# Mutating a nanobody against ribosome-binding factor A

The target was ribosome-binding factor A from unclassified Chloroflexota: MATTRRQKRIGELLKEELGILLLREARDPRLVGVTVTEVEISPDLGHARVFISLIGDEAERAGALEALDHASGFLRRQLAGRLDLRRVPRLSFHFDESMERGQRILSILHQIEQAHEDEET

The starting nanobody, numbered sequentially rather than by an antibody scheme, was: QVKLEESGGGLVQAGGSLRLSCAASGSTISTYRMGWFRQAPGKEREFVADIPPDGDGAYYADSVKGRFTIYRDNYKNTVYLQMNSLKPEDTAVYYCNADDEDENEEYWGQGTQVTVSS

A model of the two together, with the target as the first chain:
């Protein structure tokens, strides 16, 4: 994934501030124990995909995502105040599947390697 | 306040193409970040693509890069998703989304079903 230096800095800043907000300001009990593991931000800095983790079953994980979606406007308003930003990126929340993502990258690399081997080499 | 209506879904064979449309009413989309999400049965809603108000800097999920193209026509108050090289795993209800970056509010359509048969 090609990410500019500014995208990376903003993503790291959002990750830190969202972690603090979830720890200090979360009122919904479904958010207890939710951890922000990564924030990927769009090239125009207008959309932040927030990746989370939570130790829990499928129902608890679904409940956490629902709670985060409901809290999105609140979180954006808090971020705007903390970061002195005129516009805070829209937030979307997803579970961290970093192991799956890594295996996907390896699978793609293996496909590229197979394609090179299948050429008249 | 803005109302979104998706259309263009349907049944298509793997490898085929569909174009989804999201017509907005009640307000112009010229200042909105417009996007598409999808949800397959039993799965979490996932991000597909979005596009800034000025149309510059479309952003895609890795799973659809190179196959899907989002574009907007602010004059027609409509956003589109061109879906090429469709796969069975693209089967889902596709939702149009509008995010008012100035007001930090978002709006959703009711969704359109896309079914890709093998």
């Amino acid at each position: 994934m090609a990410t500019t230096r500014r995208q990376k800095r903003i993503g790291e800043l959002l990750k830190e501030e969202l972690g603090i907000l979830l720890l200090r300001e979360a009122r919904d009990p479904r958010l207890v124990g939710v951890t922000v593991t990564e924030v990927e931000i769009s090239p125009d800095l207008g959309h932040a995909r927030v990746f989370i983790s939570l130790i829990g079953d499928e129902a608890e994980r679904a409940g956490a995502l629902e709670a985060l979606d409901h809290a999105s406007g609140f979180l954006r308003r808090q971020l705007a105040g903390r970061l002195d930003l005129r516009r805070v990126p829209r937030l979307s929340f997803h579970f961290d599947e970093s192991m799956e993502r890594g295996q996907r990258i390896l699978s793609i690399l293996h496909q590229i390697e197979q394609a090179h081997e299948d050429e008249e080499t | 306040q803005v109302k979104l209506e998706e259309s263009g879904g349907g049944l298509v064979q793997a490898g085929g193409s569909l174009r989804l449309s999201c017509a907005a009413s009640g307000s112009t989309i010229s200042t909105y970040r417009m996007g598409w999400f999808r949800q397959a049965p039993g799965k979490e809603r996932e991000f597909v693509a979005d596009i800034p108000p000025d149309g510059d800097g479309a952003y895609y999920a890795d799973s659809v890069k190179g196959r899907f193209t989002i574009y907007r026509d602010n004059y027609k108050n409509t956003v589109y998703l061109q879906m090429n090289s469709l796969k069975p795993e693209d089967t889902a209800v596709y939702y149009c989304n509008a995010d008012d970056e100035d007001e930090n509010e978002e709006y959703w359509g009711q969704g359109t079903q896309v079914t890709v048969s093998s």

Binding was never measured, and every structure and effect described here is a computational prediction.

## Step 1: P52S

Under P52S, the predicted interface became neither stronger nor weaker. Pro52, in the binder's CDR2 loop, only grazed target Asp44, and serine did the same. Trading a rigid ring for a small hydroxyl-bearing side chain added no interaction, and the starting design remained the baseline.

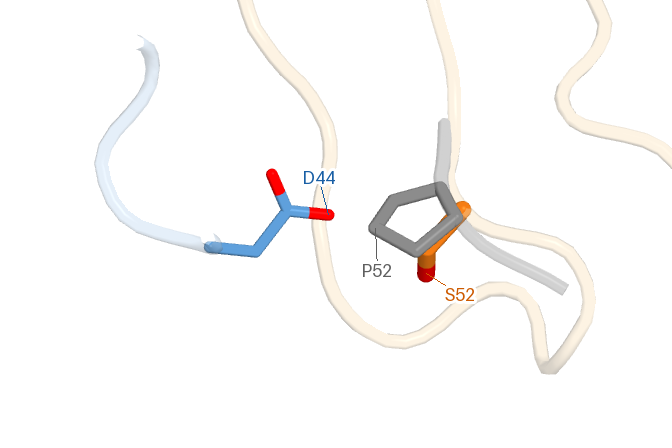
P52S beside target Asp44, with the old side chain in gray, the new one in orange and the target in blue. In every panel, a dashed line is a polar contact in that particular model; some don't hold up in repeat predictions, and the text doesn't count them.

## Step 2: P52K

The thing to know about P52K is that it greatly weakened the predicted interaction. Lysine might seem a natural partner for target Asp44, but the model could no longer place the binder with confidence. Since serine had been tolerated, lysine's length or charge was a likelier problem than the loss of proline. The mutation was dropped.

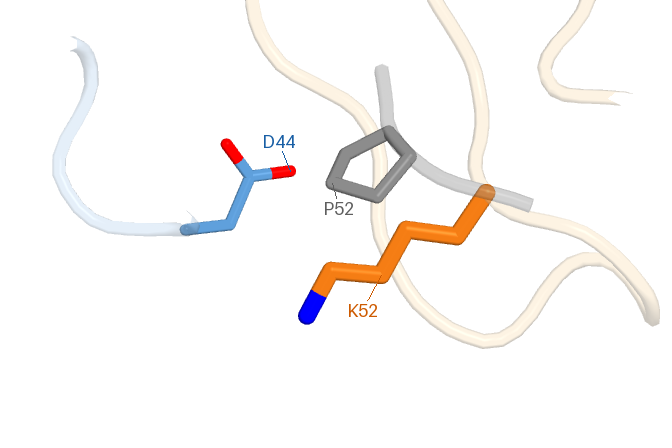
P52K next to target Asp44.

## Step 3: E106N

The model said E106N strengthened the interface, and it became the baseline. Glu106, in the binder's CDR3, had formed a salt bridge with target Arg90, whereas the neutral asparagine only brushed target Ser72 and Arg90. Elsewhere, binder Glu44 gained a hydrogen bond to the backbone of target Phe95. That may have helped, but the local contacts did not explain why giving up a salt bridge paid off.

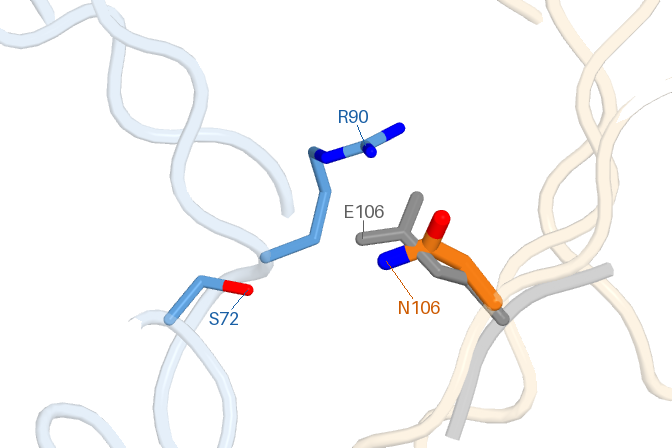
E106N with target Ser72 and Arg90.

## Step 4: R33K/Y59V/D99Q

Modeled next was R33K/Y59V/D99Q, which appeared to impair binding severely and was discarded. In the baseline, binder Arg33 in CDR1 formed a salt bridge with target Asp44, and binder Asp99 in CDR3 formed another with target Arg76. Binder Tyr59 in CDR2 lay against target Met1, Ser42, Pro43, His47 and Arg49. The variant had no reliable bound arrangement, and this step alone could not apportion the blame.

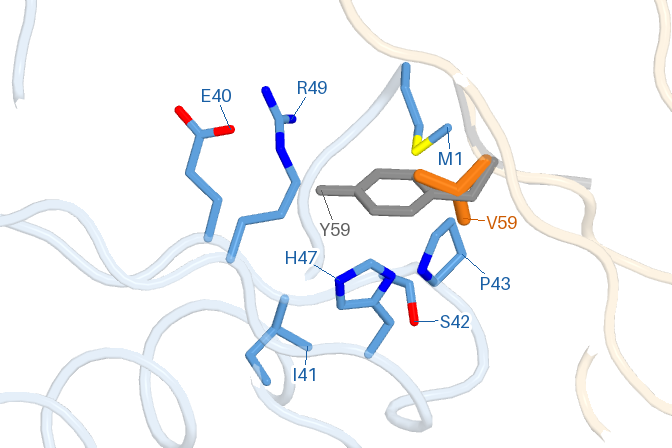
Y59V laid onto the earlier pose, with target Met1, Glu40, Ile41, Ser42, Pro43, His47 and Arg49.

## Step 5: D50N/Y59L/E105R

When D50N/Y59L/E105R was evaluated, the result was a far looser predicted binder than the baseline. Binder Asp50 in CDR2 had hydrogen-bonded to target His47, and binder Tyr59 to target Arg49, a bond that leucine's side chain cannot make. Binder Glu105 had only skimmed target Arg76 and Arg77, though an arginine there might be repelled by them. With no trustworthy pose, the cause stayed unresolved, and none of the mutations was kept.

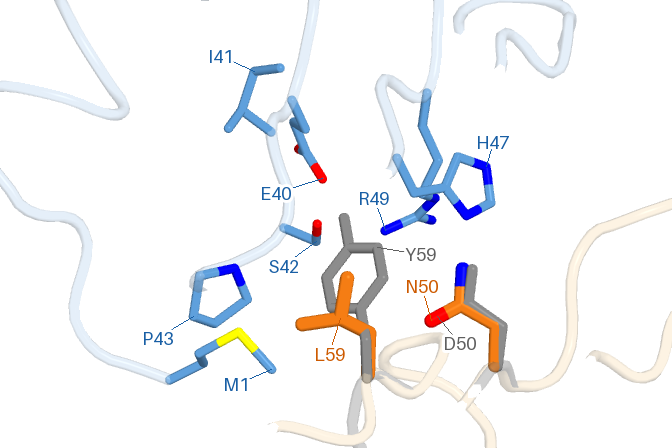
Y59L and D50N overlaid on the earlier pose, among target residues including Ser42, Pro43, His47 and Arg49.

## Step 6: D99T

With D99T, the modeled interface became much weaker, so the aspartate stayed. Binder Asp99 had paired with target Arg76 while resting against target Arg90, a good setting for a negative charge. Threonine is neutral and branches close to the backbone. The model found no convincing complex, plausibly because that charge and shape no longer matched the site.

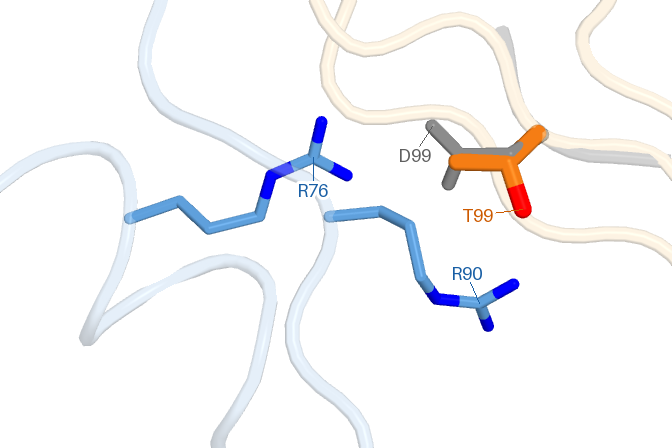
D99T laid onto the earlier pose, with target Arg76 and Arg90.

## Step 7: Y59D

The main point about Y59D is that it sharply weakened the computed interaction. In principle, aspartate could pair with target Arg49, but it lacks the broad ring that binder Tyr59 spread across target Ser42, Pro43 and His47. The binder's placement became uncertain, suggesting that charge could not substitute for that coverage. The baseline held.

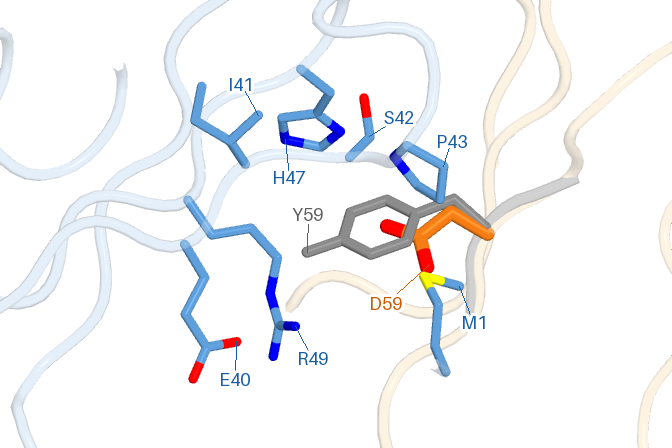
Y59D overlaid on the earlier pose, near target residues including Ser42, Pro43, His47 and Arg49.

## Step 8: N104V

According to the model, N104V weakened the interface, and it was not kept. Asn104 in the binder's CDR3 had both leaned on target Arg76 and hydrogen-bonded to it. Valine preserved the packing, but its hydrocarbon side chain could not make the bond. The link from binder Glu44 to the backbone of target Phe95 also disappeared, so lost polar contacts probably accounted for the decline.

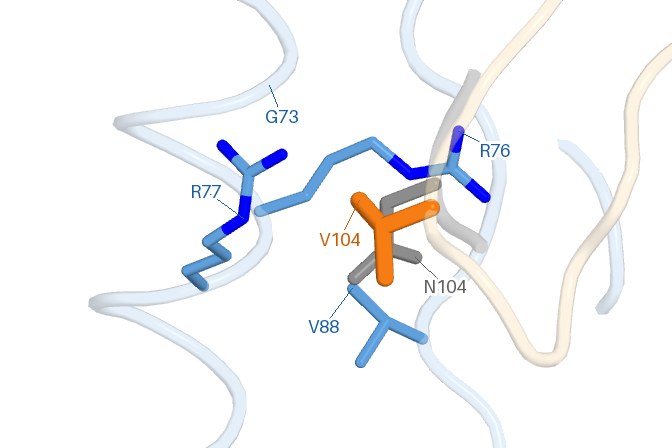
N104V with target Gly73, Arg76, Arg77 and Val88.

## Step 9: Y59E

The mutation modeled here was Y59E, and it appeared to impair binding badly. Glutamate reaches farther than aspartate, which might have helped it meet target Arg49, yet again no dependable pose emerged. Extra length apparently did not make up for losing the flat aromatic surface of binder Tyr59, which stayed in the baseline.

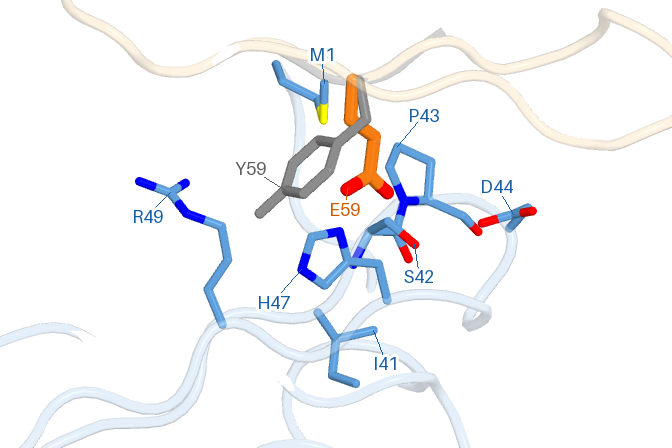
Y59E laid onto the earlier pose, near target residues including Ser42, Pro43, Asp44, His47 and Arg49.

## Step 10: R33Y/D50Q/N104L

Evaluating R33Y/D50Q/N104L gave a binder expected to hold the target far more loosely than the baseline did. The mutations removed the charge that binder Arg33 offered target Asp44, replaced the binder carboxylate bonded to target His47, and put a nonpolar side chain where binder Asn104 had bonded to target Arg76. Any of these could have mattered. The model could not settle on a complex, and the set was rejected.

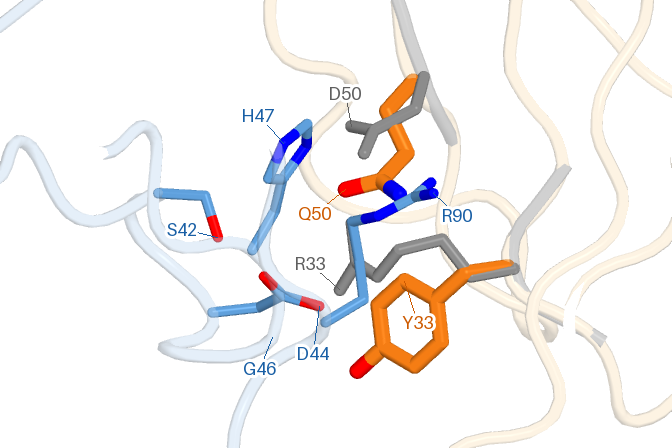
R33Y and D50Q overlaid on the earlier pose, with target Ser42, Asp44, Gly46, His47 and Arg90.

## Step 11: N104Y

Under N104Y, the predicted interface became stronger, and the mutation joined E106N in the baseline. Binder Tyr104 gave up asparagine's hydrogen bond to target Arg76, but lay against target Arg76, Arg77 and Val88 and hydrogen-bonded to the Val88 backbone. Aromatic rings often sit well against arginine side chains. Tyrosine likely succeeded where valine had not because it offered wider packing and a replacement bond.

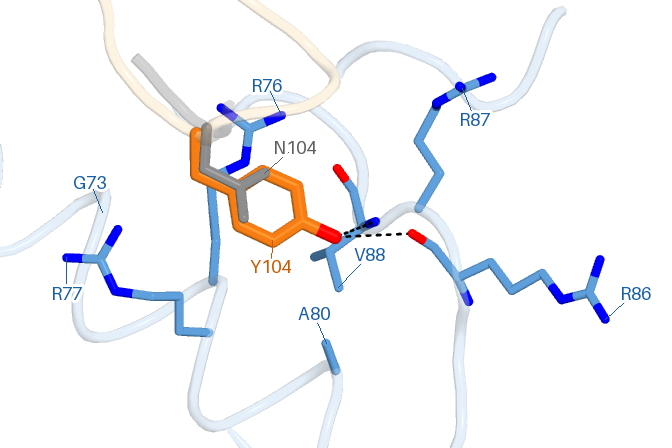
N104Y with target Gly73, Arg76, Arg77, Ala80, Arg86, Arg87 and Val88.

## Step 12: D99Q

What mattered about D99Q was that it greatly weakened the predicted interaction. Glutamine can form hydrogen bonds, but it is longer than binder Asp99 and has no charge to sustain the salt bridge with target Arg76. As with threonine, the binder could not be placed reliably, and the mutation was dropped. This loss alone might have been enough to sink step 4.

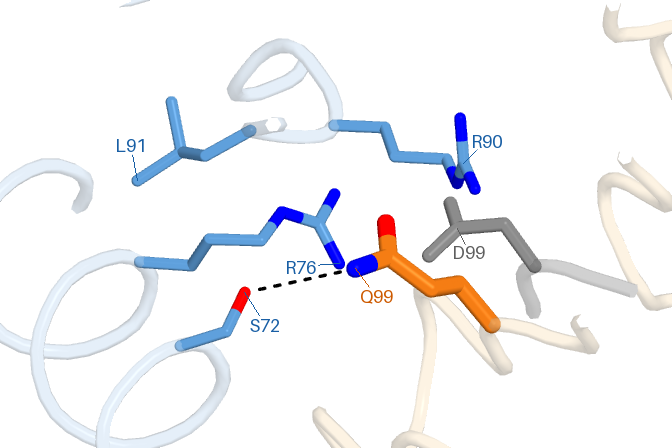
D99Q with target Ser72, Arg76, Arg90 and Leu91.

## Step 13: G57N/N97D/E101R

The model indicated that G57N/N97D/E101R strengthened the interface, and all three mutations entered the baseline. In the binder's CDR3, Asp97 turned asparagine's hydrogen bond with target Arg90 into a salt bridge. Binder Asn57 lightly touched target Asp44, where glycine had made no steady contact. Binder Arg101 rested on target Arg87 as glutamate had, now bringing like charges together. The salt bridge was the most appealing explanation, but none of these mutations was tested alone.

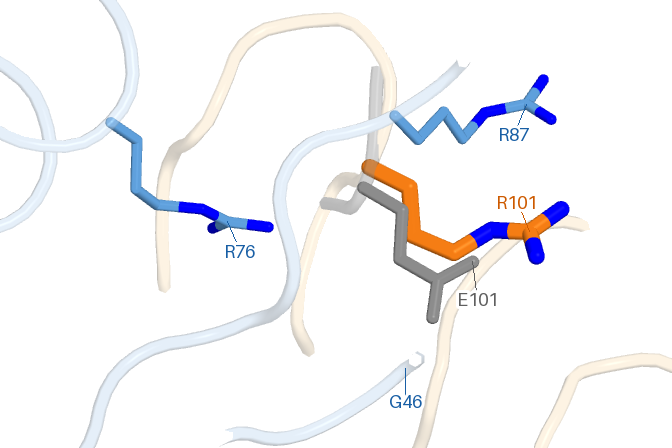
E101R with target Gly46, Arg76 and Arg87.

## Step 14: R33L/P52S/D97G

In this case R33L/P52S/D97G was modeled, and binding appeared to suffer heavily. Leucine could not reproduce the salt bridge from binder Arg33 to target Asp44, nor glycine the one from binder Asp97 to target Arg90. P52S had been neutral in the starting design, so suspicion fell on the lost charges, separately or together. No credible pose remained, and the baseline stood.

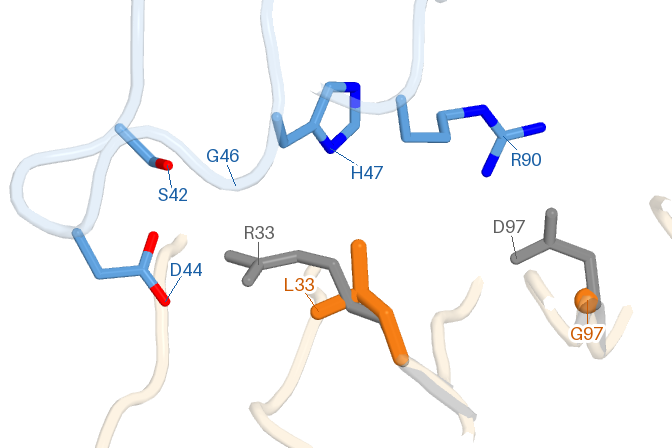
R33L and D97G laid onto the earlier pose, with target Ser42, Asp44, Gly46, His47 and Arg90.

## Step 15: D99E

It was D99E's turn to be evaluated, and it gave a much looser predicted binder than the baseline. Binder Glu99 kept both the salt bridge with target Arg76 and the contact with target Arg90, but binder Tyr104 lost its bond to the target Val88 backbone. The extra methylene may have nudged CDR3 out of position, though the contacts did not fully explain so large a drop. Aspartate was retained.

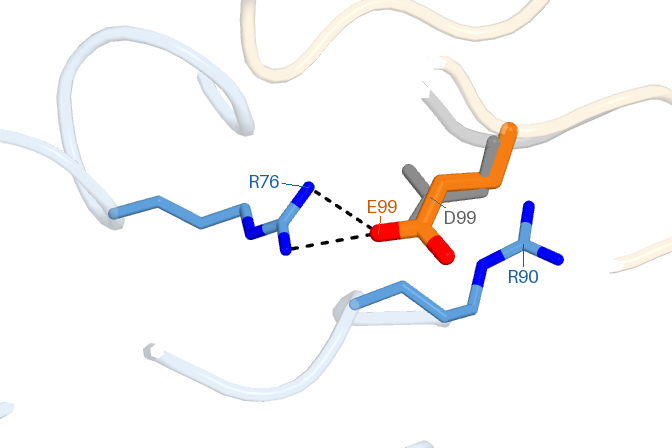
D99E with target Arg76 and Arg90.

## Step 16: E103K

With E103K, the computed interface was about as strong as before, so the baseline did not change. Binder residue 103, in CDR3, made only glancing contact with target Arg77 whichever charge it carried. Binder Tyr104 again lost its bond to target Val88, this time without evident cost, which argued against that bond alone explaining step 15.

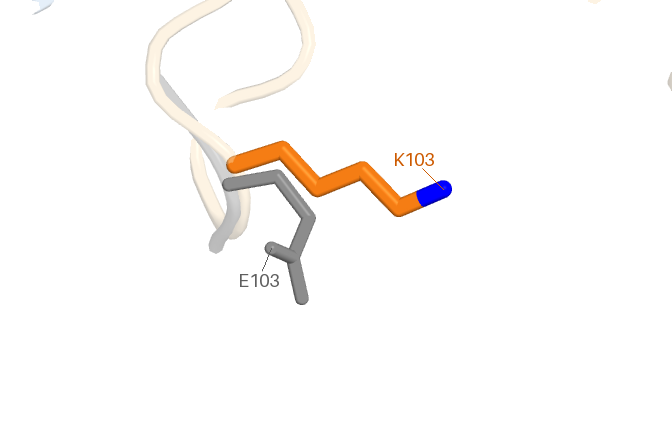
E103K, with no target residue close enough to be drawn.

## Step 17: Y59V

The thing to know about Y59V is that it severely weakened the modeled interaction. Valine only grazed target Ser42 and His47, giving up tyrosine's contacts with target Pro43 and Arg49. The effects spread to the binder's framework, where Phe37 came off target Ser92 and Phe47 off target Arg49.

Binder Asp50 gained a salt bridge with target Arg90, while binder Arg33 and Pro52 settled against target Arg90 and Asp44, respectively. The binder seemed to have shifted into a poorer fit despite these additions, and the mutation was rejected.

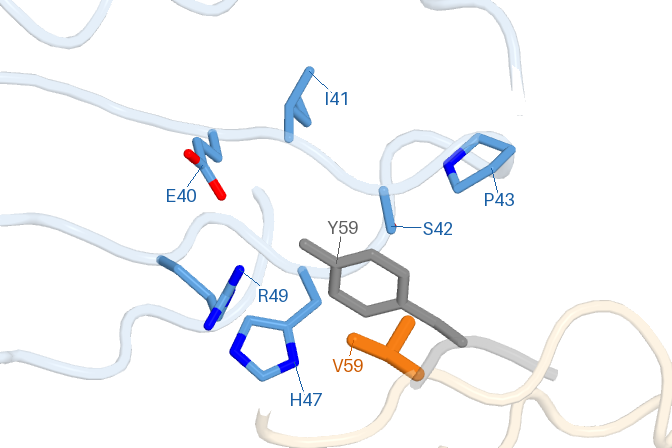
Y59V with target Glu40, Ile41, Ser42, Pro43, His47 and Arg49.

## What this target wants from a binder

The best design came from step 13, carried G57N/N97D/E101R/N104Y/E106N, and was predicted to be far better than the start: QVKLEESGGGLVQAGGSLRLSCAASGSTISTYRMGWFRQAPGKEREFVADIPPDGDNAYYADSVKGRFTIYRDNYKNTVYLQMNSLKPEDTAVYYCDADDRDEYENYWGQGTQVTVSS

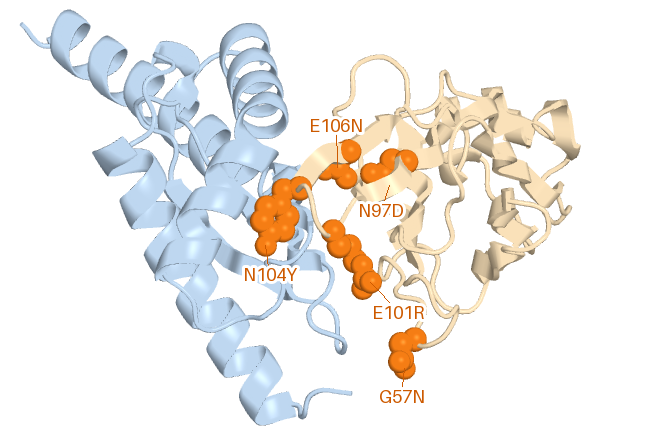
The final complex, with the target in pale blue, the binder in pale orange and side chains that differ from the start as orange spheres.

The predictions favored acidic CDR3 side chains placed precisely against the target's arginines: binder Asp97 with Arg90, Asp99 with Arg76, and Asp102, never varied, with Arg87. Position 99 preferred aspartate even to glutamate. Negative charge was not useful everywhere, since asparagine did better at binder position 106 and lysine was tolerated at 103.

They also favored tyrosines that combined broad packing with a hydrogen bond: binder Tyr59 over target Ser42, Pro43, His47 and Arg49, and binder Tyr104 over target Arg76, Arg77 and Val88. The pairings of binder Arg33 with target Asp44 and binder Asp50 with target His47 looked worth preserving, although they were only changed in combinations. Untested support came from the binder's framework, with Phe37 on target Arg90 and Ser92, Phe47 on target His47 and Arg49, and Arg45 paired with target Asp69.

On the binder, the predictions argued against lysine at 52, valine or an acid at 59, valine at 104, and every replacement tried for Asp99.